The target is a bacterial protein containing a polymerase beta nucleotidyltransferase domain.

Target sequence: MKSGLSKKTLEKINTVFQQHPEIKTVRLFGSRAIGNYRKNSDIDLALTGKLNDQLLNRIYHELDELPLPYLFDVKIYSQISHAGLKKHIKFFGKEIYSKKQSKERRRLAKSLNPIKKRN

Its binding site includes a largely nonpolar stretch (Phe29, Gly30, Ile34, Gly84, Leu85, His88 and Phe92), a cluster of acids (Asp42, Asp44 and Asp73), and polar or basic residues such as Ser31, Asn36, Arg38, His82 and Lys87. The binder is a 68-residue minibinder that meets this site with its first and third helices.

Starting binder sequence: MEDLTPKEREVIEGGVGSMSSEFASPEEARRFGERLLRRFRARGATTDLELWAAHYDLRDEFRAEQAQ

Predicted structure:
């Protein structure tokens, strides 16, 4: 995915999502998802889960305070009223966070011991 | 308004609508939509991907002007 965002940048962004169990998935959309981004392009995010505007504003604030040179545009996917935008996110958006996958990676990391794994 | 293709209409409505709180007036929103259509046609944009790319370019330009 050619988003203009480094692996370390995505990891920092994902730490915010990990702190909010209400978030089920996050999809990157916009110019960074389709590869047509500029240096000043916002990071466009569509969130699924048990979310409301108050929680979304809190998530936005936490993202904005990260030590990153990016501005964020965050939306609750289920609240998007414009069919064209919803369709665009569905077909061209890229999943950058999943609560299920995040839990599975943490569970697997806890169960692994590199020395024991070779035994 | 010019005759819009279904895809052009979909992207203009979705793009302009998603920015409704960023416009100072309905007239500014209409002008943005007209600029977007001209951008589509100038580029020969026809696919969903090309149309949305043009929208994001124009949105970036608009937001940069607002930050001044």
């Amino acid at each position: 995915m050619k988003s203009g965002l480094s692996k370390k940048t995505l990891e920092k962004i994902n730490t915010v999502f990990q702190q909010h169990p209400e978030i089920k998935t996050v999809r990157l959309f916009g110019s960074r998802a389709i590869g047509n981004y500029r240096k000043n392009s916002d990071i466009d995010l569509a969130l699924t889960g048990k979310l409301n505007d108050q929680l979304l504003n809190r998530i936005y604030h936490e993202l904005d305070e990260l030590p990153l040179p990016y501005l964020f545009d965050v939306k609750i996917y289920s609240q998007i009223s414009h069919a064209g935008l919803k369709k665009h996110i569905k077909f061209f958006g890229k999943e950058i966070y999943s609560k299920k996958q995040s839990k599975e990676r943490r569970r697997l990391a806890k169960s692994l011991n590199p020395i024991k794994k070779r035994n | 308004m010019e005759d819009l293709t279904p895809k052009e209409r979909e992207v203009i409505e979705g793009g302009v609508g998603s920015m409704s709180s960023e416009f100072a007036s309905p007239e500014e929103a209409r002008r943005f939509g007209e600029r977007l259509l001209r951008r589509f046609r100038a580029r020969g944009a026809t696919t969903d991907l090309e149309l949305w790319a043009a929208h994001y370019d124009l949105r970036d330009e608009f937001r940069a002007e607002q930050a001044q």

All structures and changes in binding described here are predicted, not measured. Substitutions are always in the binder, and each variant is made from, and compared with, the best design so far.

## Variant 1

Gly14, in the binder's first helix, grazes target His82, while Ala64, in the third, has no steady contact. Is Gly14 to Pro with Ala64 to Gly a predicted upgrade for binding?

No, it's a large downgrade. Pro14 packs against target His82, Gly84 and Leu85, and Gly64 stays out of contact. However, binder Glu10 stops packing against target Gly84, and binder Asp60 against target Ser41. Proline lacks the backbone NH that a helix uses for hydrogen bonding, so distortion may outweigh the added contact.

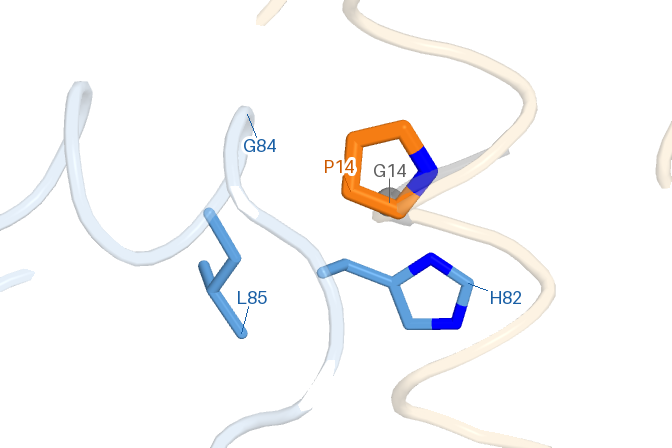
Gly14 to Pro near target His82, Gly84 and Leu85, with the old side chain in gray, the new one in orange and target residues in blue. The close-ups each come from a single predicted structure, whose polar contacts are dashed; the description keeps to bonds found in a majority of the models.

## Variant 2

Binder Asp60 packs and hydrogen-bonds with target Ser41, and Arg63 forms salt bridges with target Asp42 and Asp73. In what direction, if any, would Asp60 to Asn with Arg63 to Trp move predicted binding?

Sharply downward. Asn60 only brushes target Arg38, and Trp63 rests against target Asp42 without offering a charge. Binder Arg59 also loses its salt bridge to target Asp73, as does binder Glu61 to target Arg38. Weaker charge pairing with the acidic cluster is a likely cost.

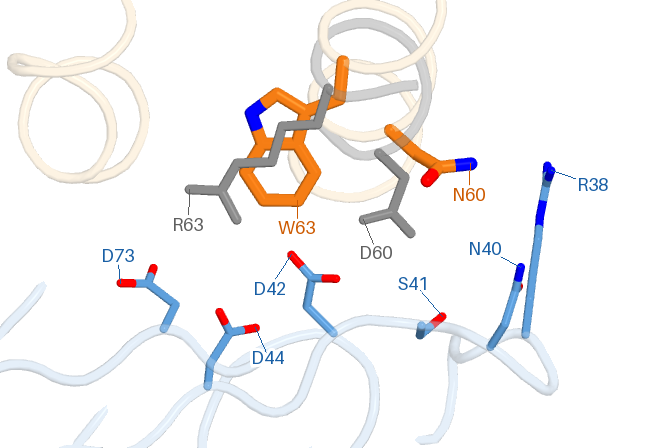
Asp60 to Asn and Arg63 to Trp, with target Arg38, Ser41, Asp42, Asp44 and Asp73.

## Variant 3

Binder Gly14 lies lightly against target His82, and Asp60 hydrogen-bonds to target Ser41. Does predicted binding rise after Gly14 to Ala with Asp60 to Gly?

Yes, it rises, and both substitutions are carried forward in the new best design so far. Ala14 packs against target Gly84 and Leu85. Gly60 has no steady contact, and the salt bridge from binder Glu61 to target Arg38 disappears. Alanine favors helices and adds a small nonpolar surface, which could explain the gain, though neither substitution is tested alone.

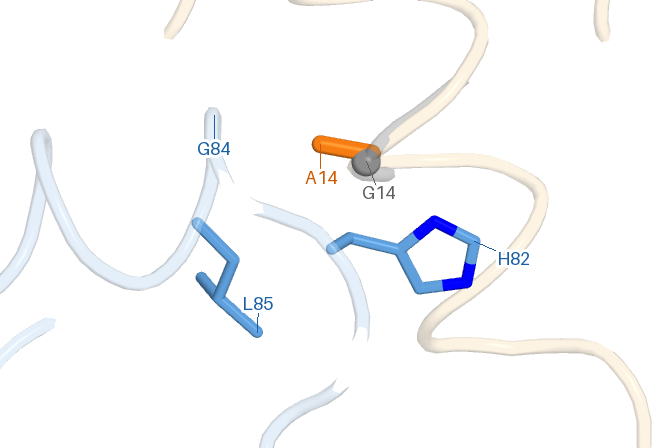
Gly14 to Ala beside target His82, Gly84 and Leu85.

## Variant 4

Binder Leu49 packs against target Ile34 and Phe92. Ala53 nestles against target Asn36 and makes a backbone hydrogen bond with it. Would the binder be expected to bind better or worse after Leu49 to Met with Ala53 to Asn?

Much worse. Met49 keeps target Phe92 but loses Ile34, and Asn53 touches target Asn36 without the hydrogen bond. Branched leucine and compact alanine probably fit this surface more closely.

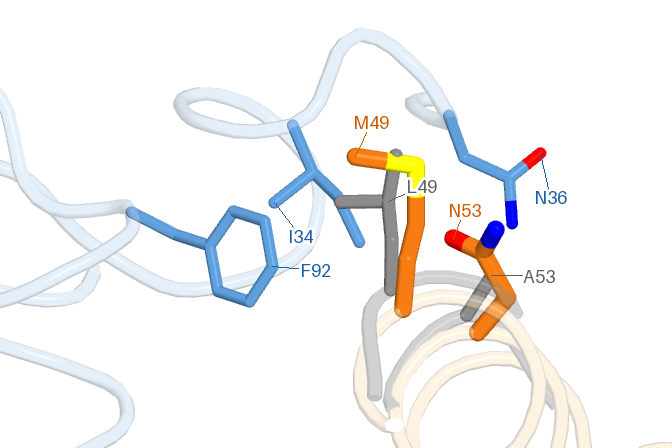
Leu49 to Met and Ala53 to Asn, with target Ile34, Asn36 and Phe92.

## Variant 5

Binder Leu49 sits against target Ile34 and Phe92, and Arg63 pairs with target Asp42 and Asp73. Is Leu49 to Lys with Arg63 to Glu a predicted upgrade over the best design so far?

No, it's a steep downgrade. Lys49 touches only target Phe92, and Glu63 brings a negative charge close to target Asp42. Both look unfavorable, since one puts a charge on a nonpolar patch and the other turns attraction into repulsion.

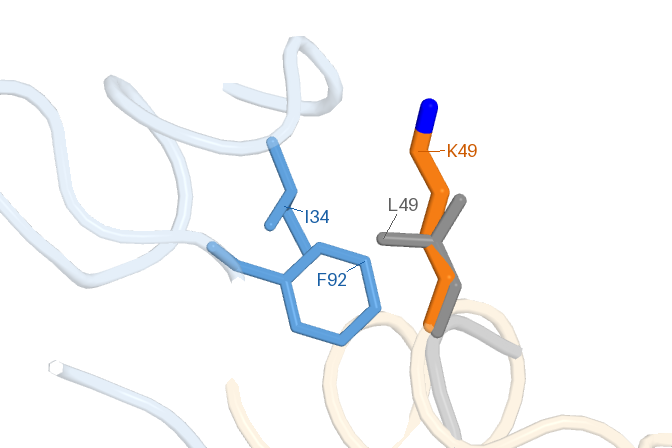
Leu49 to Lys next to target Ile34 and Phe92.

## Variant 6

Binder Asp48 leans on target Phe92. Tyr56 packs against target Gly30, Ser31, Ile34 and His88, and hydrogen-bonds to that histidine. Which way, if at all, would Asp48 to Met with Tyr56 to Thr move predicted binding?

Far downward. The variant has no reliable modelled position on the target, so its contacts are unknown. Threonine may be too small to fill the space that the ring occupies.

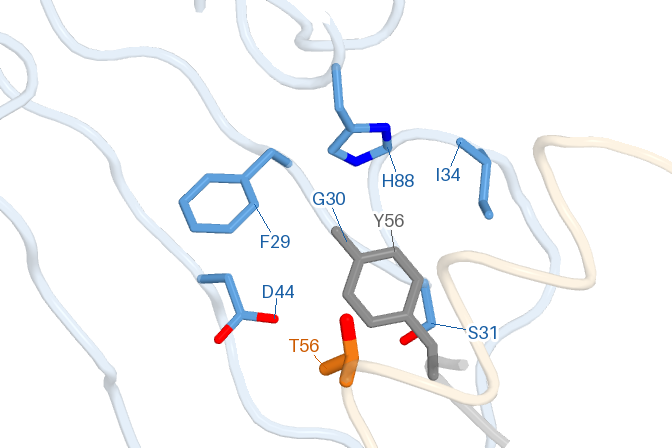
Tyr56 to Thr among target Phe29, Gly30, Ser31, Ile34, Asp44 and His88.

## Variant 7

Binder Asp48 contacts target Phe92, and Arg59 forms a salt bridge with target Asp44. Does predicted binding rise after Asp48 to Tyr with Arg59 to His?

No, it falls sharply, and the placement of the binder becomes uncertain. Histidine is shorter than arginine and mostly uncharged, so it probably cannot sustain the salt bridge. The bulk of Tyr48 could also contribute.

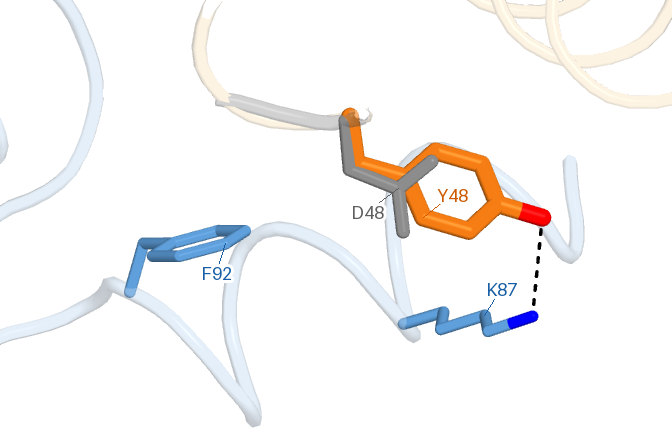
Asp48 to Tyr near target Lys87 and Phe92.

## Variant 8

Binder Glu10 packs against target Gly84 and forms a salt bridge with target Lys87, while Arg59 pairs with target Asp44. Would predicted binding be better or worse after Glu10 to Arg with Arg59 to Ile?

Much worse, with no dependable arrangement of the complex. Arg10 would put a positive charge near the target's lysine, and Ile59 has no charge to offer the aspartate. Either could account for the drop.

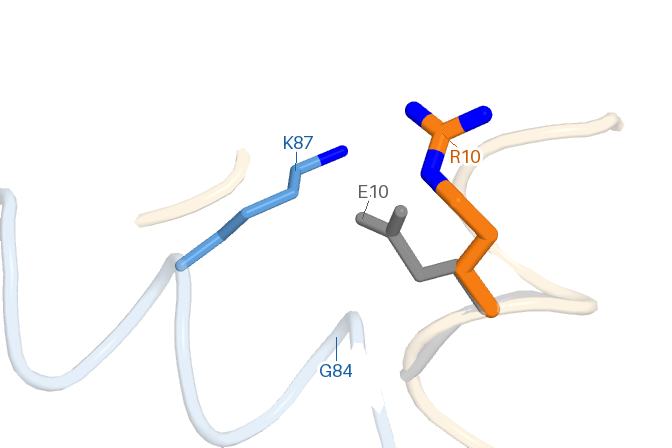
Glu10 to Arg, overlaid on the earlier design's pose, with target Gly84 and Lys87.

## Variant 9

Binder Glu10 meets target Gly84 and Lys87. Tyr56 lies against target Gly30, Ser31 and Ile34 and hydrogen-bonds to target His88. Is Glu10 to Ser with Tyr56 to Phe a predicted upgrade?

No, it's a large downgrade. Ser10 only skims target Gly84 and makes no salt bridge. Phe56 packs against target Phe29, Gly30, Ile34 and His88, giving up the Ser31 contact and the hydrogen bond. Because the ring stays well packed, the lost charge pair at position 10 is the likelier cause.

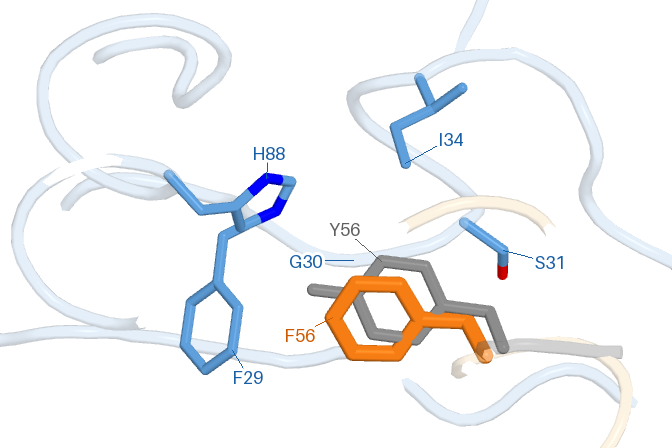
Tyr56 to Phe with target Phe29, Gly30, Ser31, Ile34 and His88.

## Variant 10

Binder Glu13 brushes target His82, and Arg63 bridges target Asp42 and Asp73. In what direction, if any, would Glu13 to Ser with Arg63 to His move predicted binding?

Sharply downward. Ser13 keeps the faint contact, but His63 hardly reaches target Asp42. Binder Glu22 is no longer close to the like charge of target Asp73, yet any relief seems too small to offset the lost salt bridges.

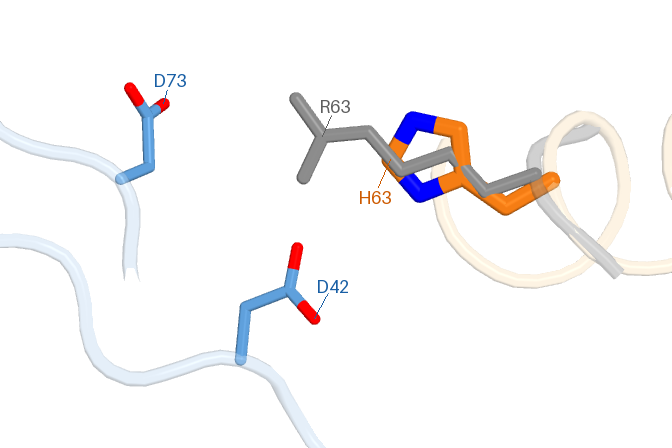
Arg63 to His beside target Asp42 and Asp73.

## Variant 11

Binder Glu10 pairs with target Lys87 and packs against target Gly84, and Ala53 makes its backbone hydrogen bond with target Asn36. Does predicted binding rise after Glu10 to Tyr with Ala53 to Leu?

No, it falls a long way, and the binder cannot be placed with confidence. Tyrosine lacks the charge that suits the lysine, and leucine may crowd a spot where the backbone comes close to the target.

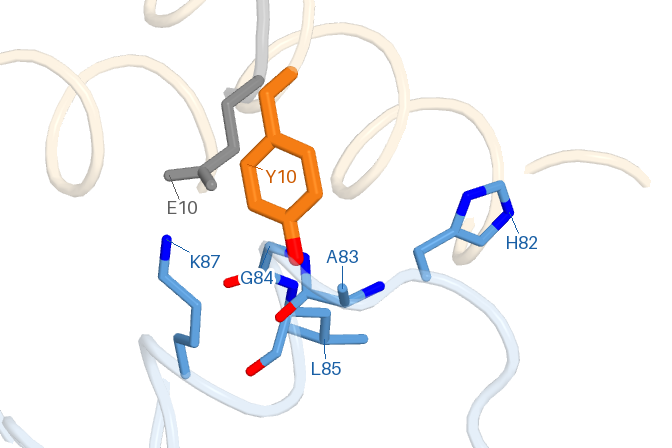
Glu10 to Tyr, overlaid on the earlier design's pose, with target His82, Gly84, Leu85 and Lys87.

## Variant 12

Binder Gly17 grazes target His82, and Tyr56 packs among target Gly30, Ser31, Ile34 and His88. Would the binder be expected to bind better or worse after Gly17 to Ser with Tyr56 to Lys?

Much worse, and no trustworthy bound structure emerges. Like threonine, lysine lacks a broad, flat ring, which suggests that position 56 needs one. An effect of Ser17 cannot be excluded.

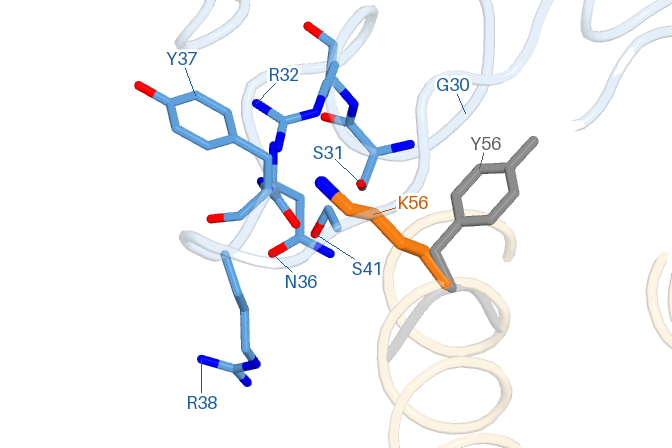
Tyr56 to Lys, overlaid on the earlier design's pose, with target Gly30, Ser31, Arg32, Asn36 and Arg38.

## Variant 13

Binder Asp57 hydrogen-bonds to target Asn36, and Arg63 pairs with target Asp42 and Asp73. Is Asp57 to Glu with Arg63 to Tyr a predicted upgrade over the best design so far?

No, it's a steep downgrade. Glu57 has no steady contact, and Tyr63 only skims target Asp42. Binder Ala53 stops packing against target Asn36, and binder Glu22 no longer sits near target Asp73. The repeated pattern at position 63 suggests that the acids need a positive partner.

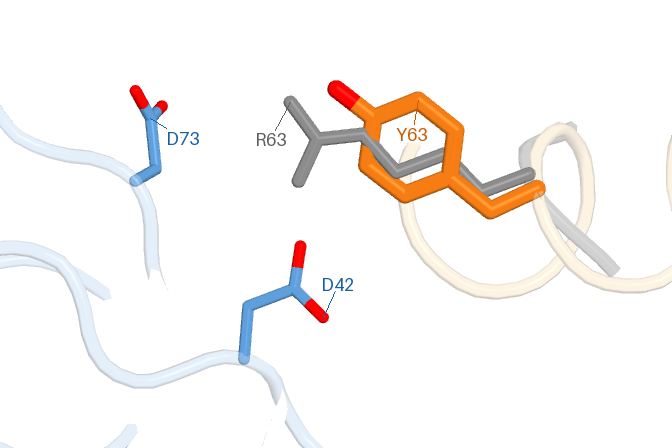
Arg63 to Tyr beside target Asp42 and Asp73.

## Variant 14

Binder Glu13 lightly contacts target His82, while Ala53 packs and hydrogen-bonds with target Asn36. Which way, if at all, would Glu13 to Asp with Ala53 to Leu move predicted binding?

Far downward. Asp13 keeps the light contact. Leu53 packs against target Ile34 and Asn36, but the backbone hydrogen bond is gone, as it is with Asn53. A larger side chain may hold the helix away from the target's loop.

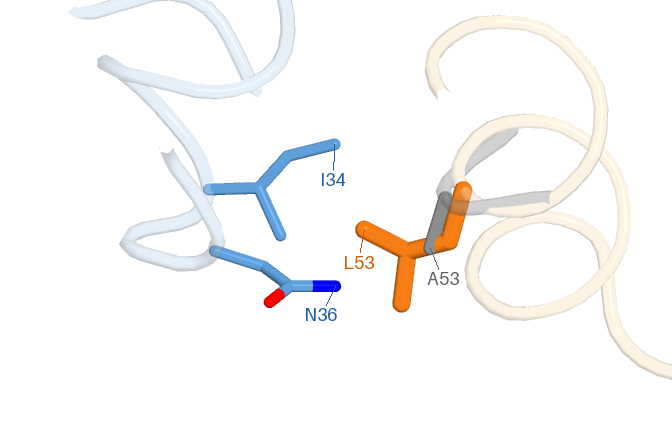
Ala53 to Leu with target Ile34 and Asn36.

## Variant 15

Binder Leu49 packs against target Ile34 and Phe92, and Asp57 hydrogen-bonds to target Asn36. Does predicted binding rise after Leu49 to Phe with Asp57 to Phe?

No, it falls sharply, leaving the binder's position in doubt. A ring may be too bulky at position 49, and Phe57 cannot make the aspartate's hydrogen bond, but there are no reliable contacts to settle the cause.

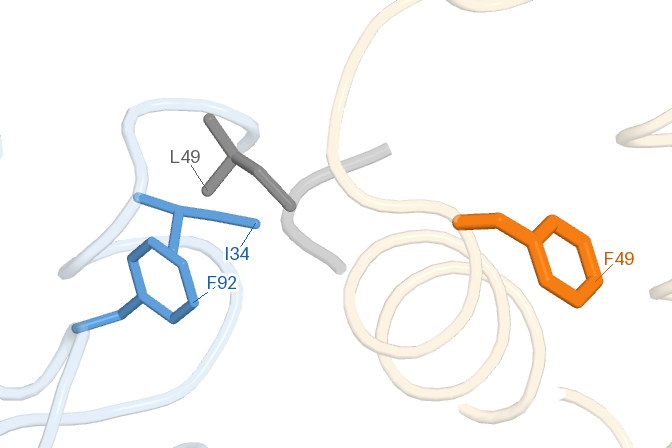
Leu49 to Phe, overlaid on the earlier design's pose, with target Ile34 and Phe92.

## Variant 16

Binder Leu49 spans target Ile34 and Phe92, and Tyr56 contacts target Gly30, Ser31, Ile34 and His88. Would predicted binding be better or worse after Leu49 to Ala with Tyr56 to Phe?

Worse, though by less than with the other replacements of Leu49. Ala49 touches only target Phe92, while Phe56 again packs against target Phe29, Gly30, Ile34 and His88. Losing the contact between position 49 and target Ile34, as also happens with methionine and lysine, is a plausible cause.

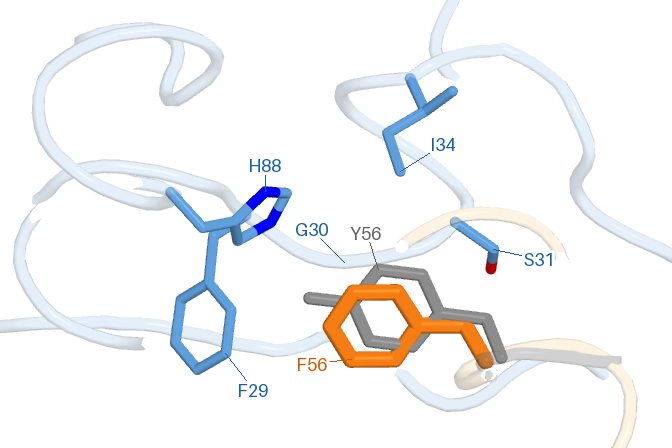
Tyr56 to Phe among target Phe29, Gly30, Ser31, Ile34 and His88.

## Variant 17

Binder Glu10 meets target Gly84 and Lys87, and Ala14 packs against target Gly84 and Leu85. Is Glu10 to Tyr with Ala14 to Ser a predicted upgrade?

No, it's a large downgrade, with no convincing bound arrangement. The charge pair at position 10 is removed and a hydroxyl is added where alanine meets a nonpolar surface, so the first helix may lose its hold.

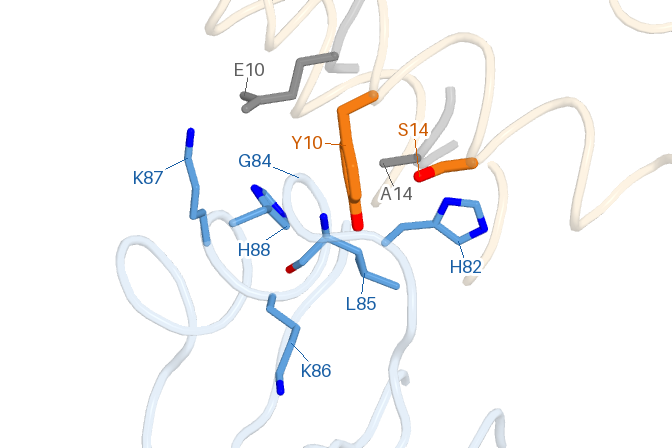
Glu10 to Tyr and Ala14 to Ser, overlaid on the earlier design's pose, with target Gly84, Leu85, Lys87 and His88.

## Variant 18

Binder Asp48 rests on target Phe92. Tyr56 packs against target Gly30, Ser31, Ile34 and His88, and hydrogen-bonds to the last of these. In what direction, if any, would Asp48 to Leu with Tyr56 to Phe move predicted binding?

Upward, and both substitutions are kept. Leu48 packs against target Phe92, Phe56 packs against target Phe29, Gly30, Ile34 and His88, and binder Gly17 gains a backbone hydrogen bond to target His82. Leucine probably suits an aromatic neighbor better than aspartate does, though neither substitution is tested alone. The tyrosine hydroxyl appears dispensable, which supports the view that the other Phe56 variants suffer from their changes at positions 10 and 49.

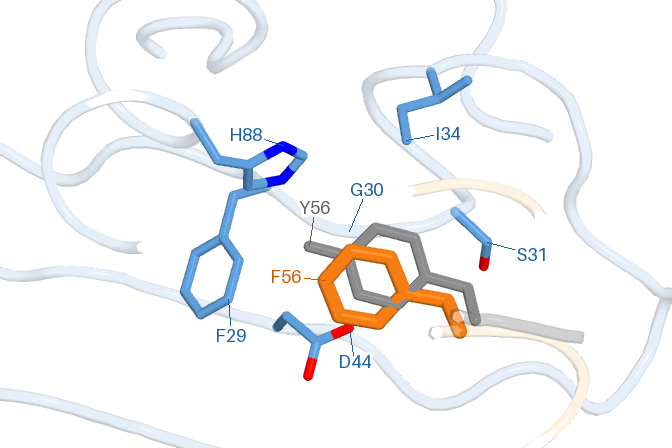
Tyr56 to Phe with target Phe29, Gly30, Ser31, Ile34, Asp44 and His88.

## What the target wants

Variant 18 is the best design overall. It carries Gly14 to Ala, Asp48 to Leu, Tyr56 to Phe and Asp60 to Gly. It is predicted to bind far better than the starting design, and its interface is modelled with confidence.

Final binder sequence: MEDLTPKEREVIEAGVGSMSSEFASPEEARRFGERLLRRFRARGATTLLELWAAHFDLRGEFRAEQAQ

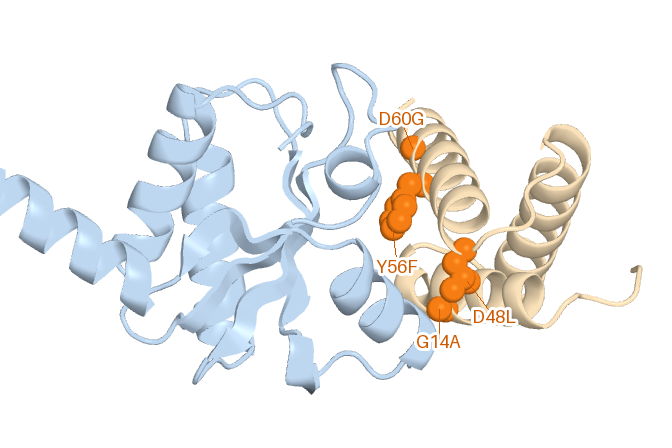
The whole final complex, with the target in pale blue, the binder in pale orange and the side chains that differ from the start as orange spheres.

The predictions favor a nonpolar core on the binder's third helix. Leu48 and Leu49 cover target Phe92, with Leu49 also reaching Ile34, and an aromatic ring at position 56 lies among target Phe29, Gly30, Ile34 and His88. Binder Trp52 packs against target Leu85 and His88, but it is never varied. Small residues are favored where the helices come close to the target: Ala14 against target Gly84 and Leu85, and Ala53 and Gly17 where the backbone hydrogen-bonds to target Asn36 and His82, respectively.

Around this core, the predictions favor complementary charges, with binder Glu10 facing target Lys87, and binder Arg59 and Arg63 facing target Asp42, Asp44 and Asp73. The starting contacts with target Ser41 and Arg38 appear expendable.

Because substitutions come in pairs, each preference is an inference. The predictions weigh against removing or reversing the charges at binder positions 10, 59 and 63, replacing Leu49, enlarging Ala53, losing the ring at position 56, and putting proline at position 14.